Target, an integral membrane protein from Fusarium: MNENILHYGNQLIALVPGLIGLNLLVRPEATLQQMEYIIPSEPKARQLTRGLARVYGIRNVVIGSIGLNLSLTRDPKLINMIYLGGLAMCVTDGIVAKSVIGHGEWLHWVFAPICIAGVAANYYLS

Starting nanobody: QVQLQESGGGLVQAGGSLRLSCAASGNDSSSYGMGWYRQAPGKEREFVAAINSAGNSDYADSVKGRFTISRDNAKNTVYLQMNSLKPEDTAVYYCASYGKRYWGQGTQVTVSS

Folding the sequences together gives this model.
């Protein structure tokens, strides 16, 4: 029971970046606007913004795919590497949100204790 | 939920100035990026200007150099200073959250020649 709940929880955590990544690939400007980034009107800056959003998107898809596959191994060392990487990502994303958007940092930073709890849970239950 | 209320519209002679205000209220309304859009009769709504909580802003080419967007985070209010107004600026001006999730009712700006 508890191992299956943790197993499905690890899979759900991996899906979040992957789904965000797919949205960035398919609807780069709409996804950035929902995050409250200002999309520049100047054509070269707008083109650059869309390009960077898609580069961001594919990296999230890859990270989500790797995370999902590693979660299926049920190997706590591999899964904890994903959570530690996720910790670095969510801290960085929050800093960027605060500096560029002016808010939203806590939408990212709430994942830091979740990543720490994930590391602890996977070690204690393994 | 955020509620947006525009004010400051009216009739002005070409070359004149107006200042529009958008007061935001509701849960966490101080954090939202805000934009101004306008719709002239028979035309589609168009982007005018936007500003986020960090003060980053952008403008449509047609208003750049004439309009200035600013915000007062303490009052949760965004302003659009419109200078050197032209008859083609005549429209209903809408305040919106930048994601276009929340919209105000609009305020009429009429620029006579």
């Amino acid at each position: 029971m508890n191992e299956n709940i943790l197993h499905y929880g690890n899979q759900l955590i991996a899906l979040v970046p992957g789904l965000i990544g797919l949205n960035l690939l398919v609807r780069p400007e709409a996804t950035l606007q929902q995050m409250e980034y200002i999309i520049p009107s100047e054509p070269k800056a707008r083109q650059l913004t869309r390009g960077l959003a898609r580069v961001y998107g594919i990296r999230n898809v890859v990270i989500g795919s790797i995370g999902l596959n590693l979660s299926l191994t049920r190997d706590p060392k591999l899964i904890n590497m994903i959570y530690l990487g996720g910790l670095a990502m969510c801290v960085t994303d929050g800093i960027v949100a605060k500096s560029v958007i002016g808010h939203g940092e806590w939408l990212h930073w709430v994942f830091a204790p979740i990543c720490i709890a994930g590391v602890a849970a996977n070690y204690y239950l393994s | 939920q955020v509620q947006l209320q525009e004010s400051g519209g009216g009739l002005v002679q070409a070359g004149g100035s107006l200042r529009l205000s958008c007061a935001a209220s509701g849960n966490d309304s101080s954090s939202y990026g805000m934009g101004w859009y306008r719709q002239a009769p028979g035309k589609e709504r168009e982007f005018v200007a936007a500003i986020n909580s960090a003060g980053n802003s952008d403008y449509a080419d047609s208003v750049k150099g004439r309009f200035t967007i600013s915000r007062d985070n303490a009052k949760n209010t965004v302003y659009l200073q419109m200078n050197s107004l032209k008859p083609e600026d005549t429209a209903v001006y809408y305040c919106a959250s930048y994601g276009k999730r929340y919209w105000g009712q609009g305020t009429q700006v009429t620029v006579s020649s």

The site spans two stretches of the target: helical Q33 and Q34 with loop residues E36 to S41, and helical K98 to I101 with loop residues G102 and H103. Residues are the nanobody's unless labelled as the target's, and numbering is sequential, not an antibody scheme. All structures and binding effects here are computed, not measured. Each design modifies the baseline, the best sequence so far.

With S31Y and N52Y, the binder should bind less avidly than the starting baseline. It has no reliable pose. S31 in CDR1 lay against target H103, while N52 in CDR2 packed on target I38 and I101 and hydrogen-bonded to the target V100 backbone. Tyrosine may be too large for the latter spot.

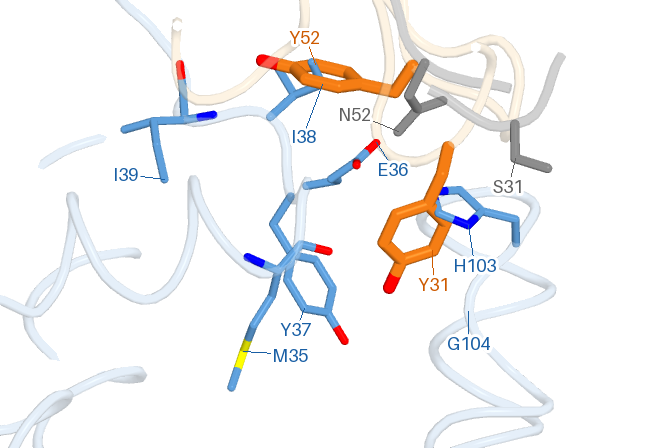
S31Y and N52Y on the earlier pose near target I38 and H103, with old side chains gray, new ones orange and target residues blue. In every panel, a dashed line is a polar contact in that particular model; the text counts only contacts that most of the models share.

The next design makes S31A, S53N and D58T, and the predicted verdict is destabilizing for binding. Its placement is uncertain. D58 in CDR2 hydrogen-bonded to target S41 through both side chain and backbone, which the shorter threonine may not manage.

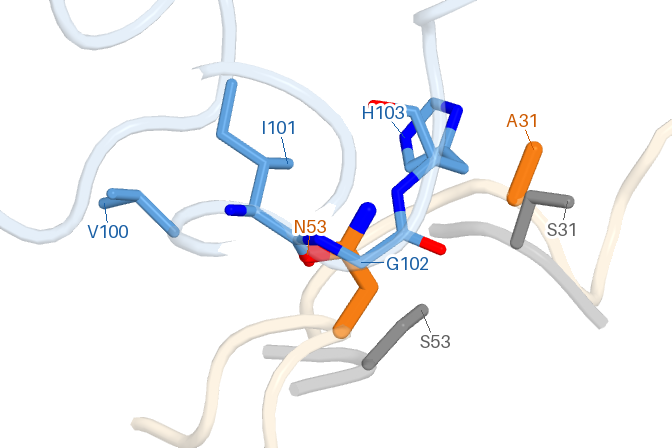
S53N and S31A on the earlier pose, near target I101 and H103.

S53T with A54I gives a predicted loss in affinity. Both original CDR2 residues made backbone hydrogen bonds to target I101. No dependable pose emerges, perhaps because two β-branched residues strain this turn.

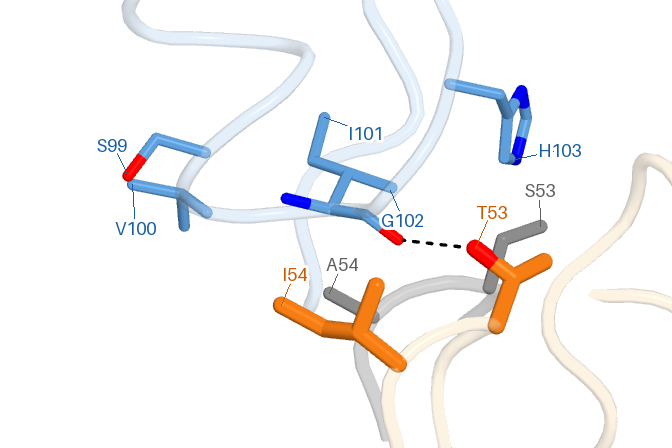
A54I and S53T beside target S99 to H103.

For S29H with Y32S, computed affinity is higher than the baseline's. Position 29 makes no lasting contact either way. Y32 only grazed target E36 and H103, whereas the smaller S32 packs on that glutamate. However, backbone hydrogen bonds from S31 to target H103 and from G33 to target E36 disappear, so the contacts do not clearly explain the gain. This becomes the baseline.

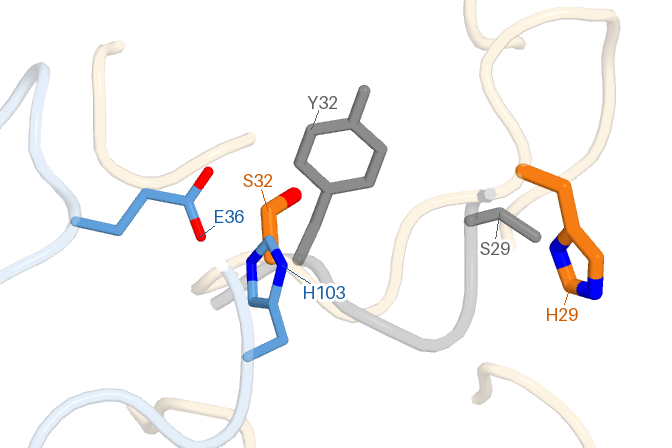
Y32S and S29H with target E36 and H103.

The design with A50N, S53G and A54T performs far worse than the baseline in prediction, and finds no convincing pose. A50 skimmed target I38, and A54 packed on target I101. Polar asparagine may sit poorly beside an isoleucine, but the changes cannot be separated.

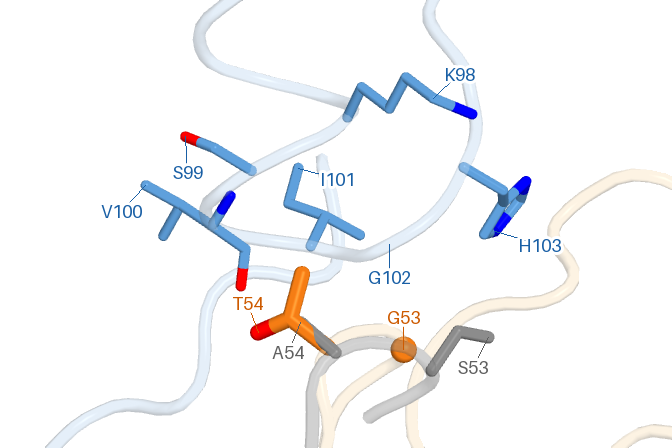
A54T and S53G on the earlier pose, near target K98 to H103.

With S31K, S57L and D58R, the binder may well bind much less avidly. The model cannot place it reliably. S31 had no stable contact and S57 only brushed target I38, so suspicion falls on swapping the carboxylate at target S41 for a long, positive side chain.

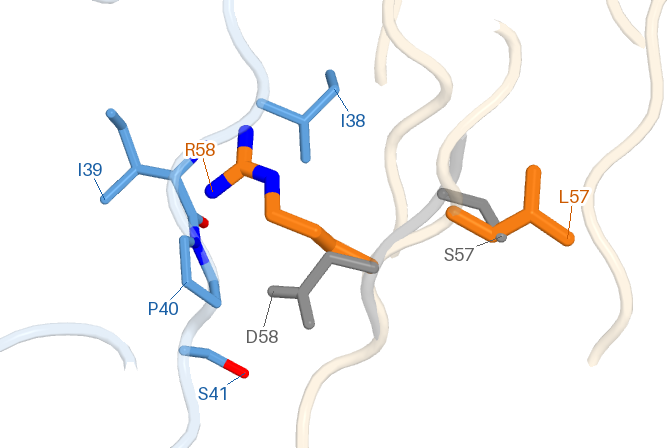
D58R and S57L on the earlier pose, near target I38 to S41.

A binder carrying S31E and D58L should bind far less avidly than the baseline. Its pose is unresolved. Leucine approximates aspartate's shape but cannot accept hydrogen bonds, suggesting that packing on target P40 and S41 is not enough.

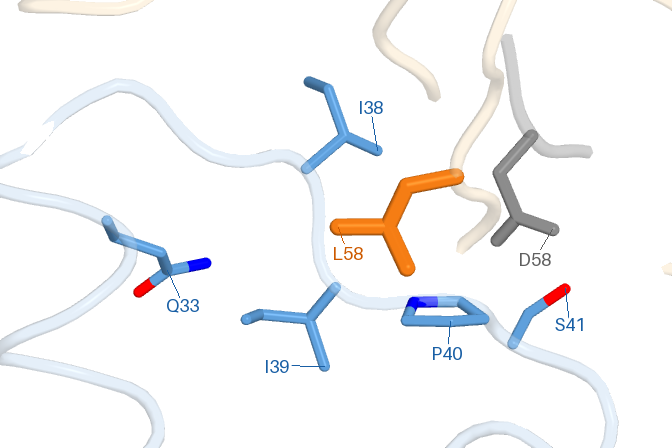
D58L beside target I38, P40 and S41.

A50L with Y98F is predicted to be strongly destabilizing for binding, with no trustworthy pose. Y98 in CDR3 packed on target Q33, Y37 and I38 and hydrogen-bonded to the target I39 backbone. Phenylalanine lacks the hydroxyl, though leucine crowding target I38 could also be responsible.

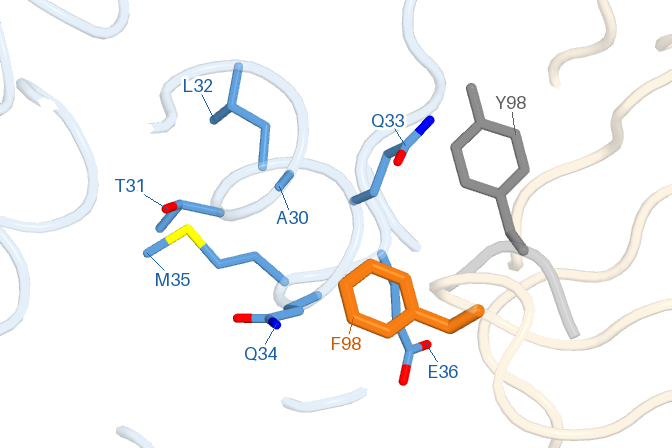
Y98F on the earlier pose, near target Q33 to E36.

Combining S31F, A54G and Y98G brings a large computed loss in affinity. The binder has no clear placement. The glycines remove the methyl against target I101 and the ring against target Y37 and I38, probably leaving too little packing.

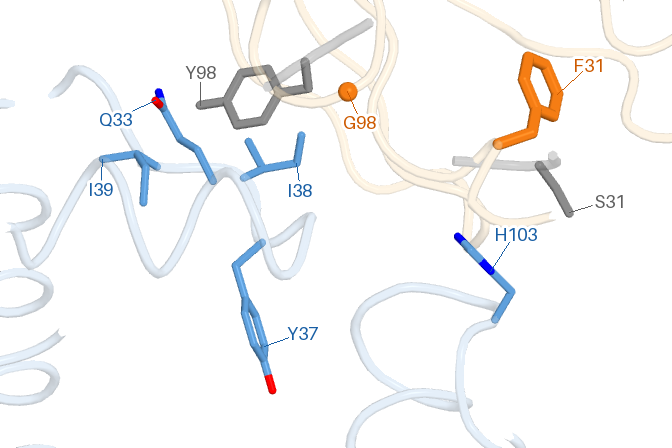
Y98G and S31F on the earlier pose, near target Y37, I38 and H103.

For G33T, S53G and A54N, predicted affinity is much higher than the baseline's. G33 hardly reached target E36. T33 hydrogen-bonds through its own backbone to that residue, bonds to its backbone too, and packs on it and target I38, as suits a side chain with both hydroxyl and methyl. N54 adds hydrogen bonds to the backbone of target S99 and V100, plausibly capping the helix end.

G53 gives up packing on target G102, but it and N54 keep their backbone bonds to target I101. A50 and D58 now pack on target I38, while N56 loses its bond to target V100. Credit belongs to the group, and all three changes carry forward.

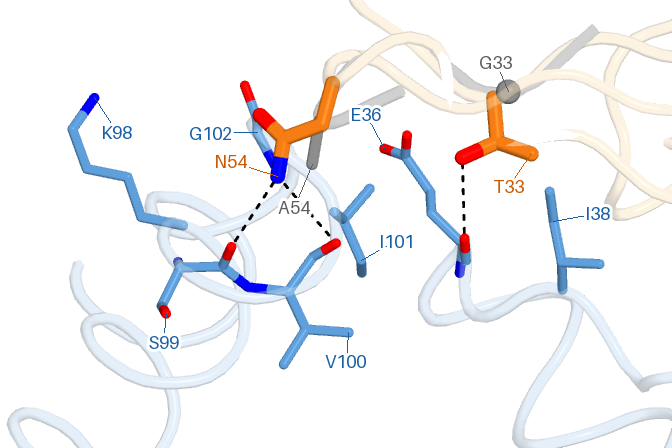
A54N and G33T with target E36, I38 and S99 to I101.

The N54V, N56S and Y98R design does worse than the baseline in the model. V54 stays on target I101 but loses the bonds to target S99 and V100, and position 56 remains peripheral. R98 forms a salt bridge with target E36 but abandons the tyrosine's contacts, and D58 slips off target I38. The new charge pair apparently cannot repay these losses.

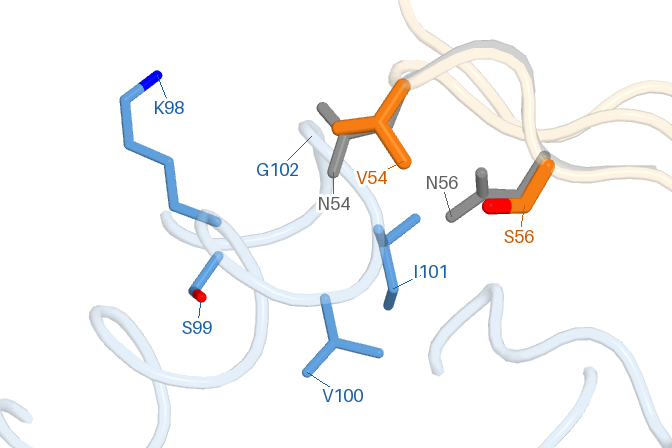
N54V and N56S beside target K98 to G102.

With S31H and N52I, the binder may well bind far less avidly. No firm pose appears. S31 was resting on target H103. Isoleucine at 52 matches the neighbouring target I38 and I101 in character, but cannot replace the amide's bond to target V100.

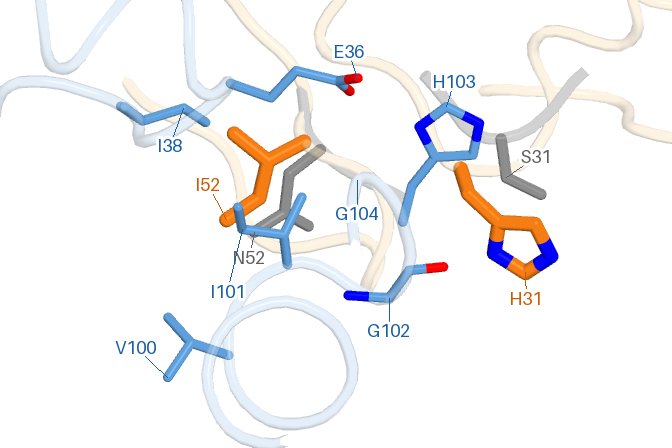
N52I and S31H on the earlier pose, near target I38, V100 and H103.

I51T with S57G should leave the binder much less avid than the baseline, and its position is indeterminate. Both CDR2 residues only grazed target I38, so contacts explain little. The changes may loosen the loop's support.

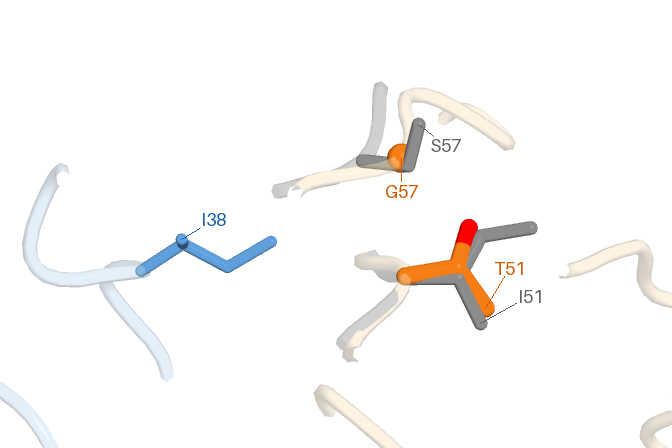
S57G and I51T on the earlier pose, near target I38.

For I51F, N52I and Y98H, the computed verdict is severely destabilizing for binding. There is no credible pose. The amide between target I38 and I101 is gone, and the smaller histidine may not span the tyrosine's patch from target Q33 to I39.

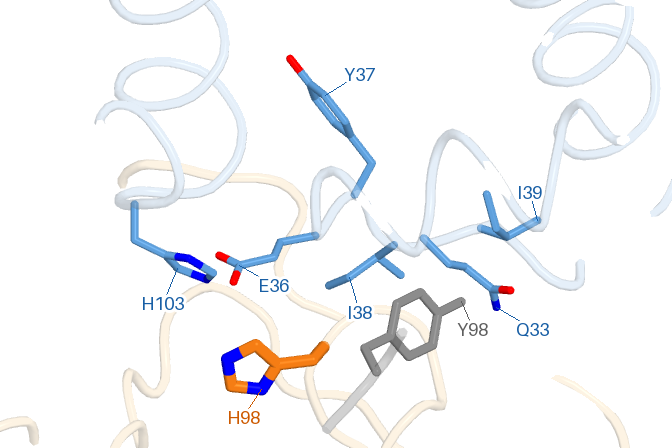
Y98H with target Q33 and E36 to I39.

T33I with Y98V shows a steep predicted loss in affinity and no settled pose. Isoleucine keeps threonine's branching but removes the hydroxyl near target E36, while valine likely falls short of target Y37 and I38.

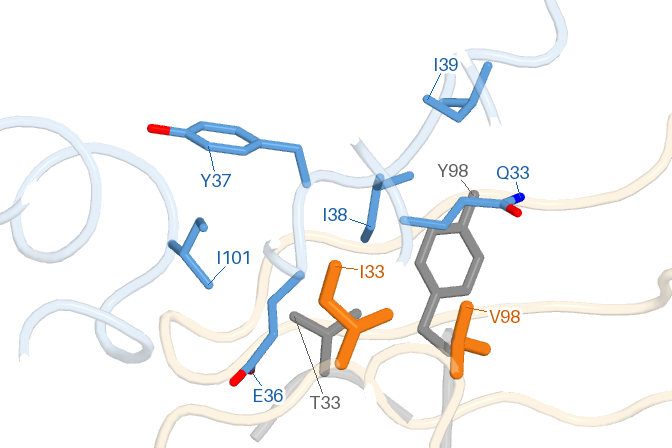
T33I and Y98V on the earlier pose, near target E36, Y37 and I38.

For S31N with N52Y, modelled affinity is far below the baseline's. Docking is again uncertain. Position 31 borders target H103, but the recurring losses when N52 is replaced point more toward a need for a compact amide near target V100.

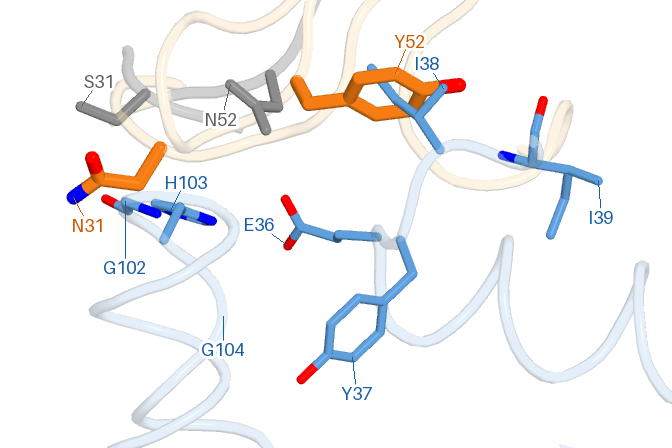
N52Y and S31N on the earlier pose, near target I38 and H103.

The S31K and N56I design performs better than the baseline in prediction. K31 packs on target H103 as serine did, and I56 only brushes target I38, no longer reaching target V100. These contacts do not account for the gain, though it suggests that S31K's earlier failure came from its companions or its background. Both changes are kept.

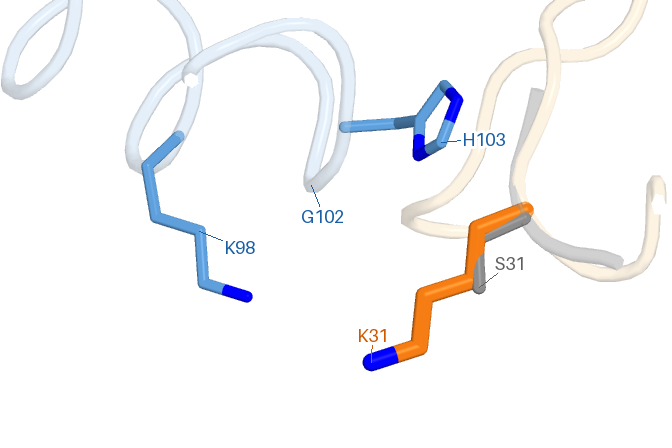
S31K with target K98, G102 and H103.

The best design carries S29H, S31K, Y32S, G33T, S53G, A54N and N56I. It is predicted to bind far better than the start, with moderate confidence in its interface.

Final sequence: QVQLQESGGGLVQAGGSLRLSCAASGNDHSKSTMGWYRQAPGKEREFVAAINGNGISDYADSVKGRFTISRDNAKNTVYLQMNSLKPEDTAVYYCASYGKRYWGQGTQVTVSS

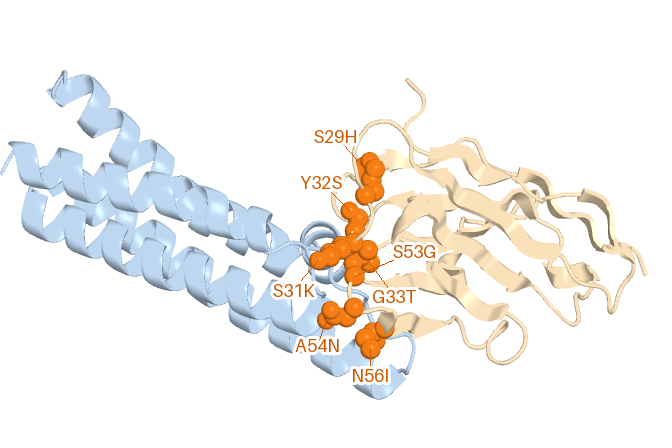
The final complex, with the target pale blue, the binder pale orange and side chains that differ from the start as orange spheres.

The predictions favor a binder that packs around target I38 and I101 while offering short polar side chains to the nearby backbone. That means threonine at 33 for target E36, asparagine at 52 for target V100, and asparagine at 54 for target S99 and V100, with G53 and N54 pairing backbone to backbone with target I101. They also favor aspartate at 58 for target S41, a small A50 against target I38, and tyrosine at 98 across target Q33, Y37 and I38. Around the edge, K31 and S32 meet target H103, the Y59 backbone bonds to target S41, and R101 rests on target Q34.

The predictions disfavor hydrophobic replacements at 33, 52, 54 and 58, loss of the tyrosine at 98, and disturbing I51 and S57 together. Since every design combines changes, these single-position preferences remain inferences.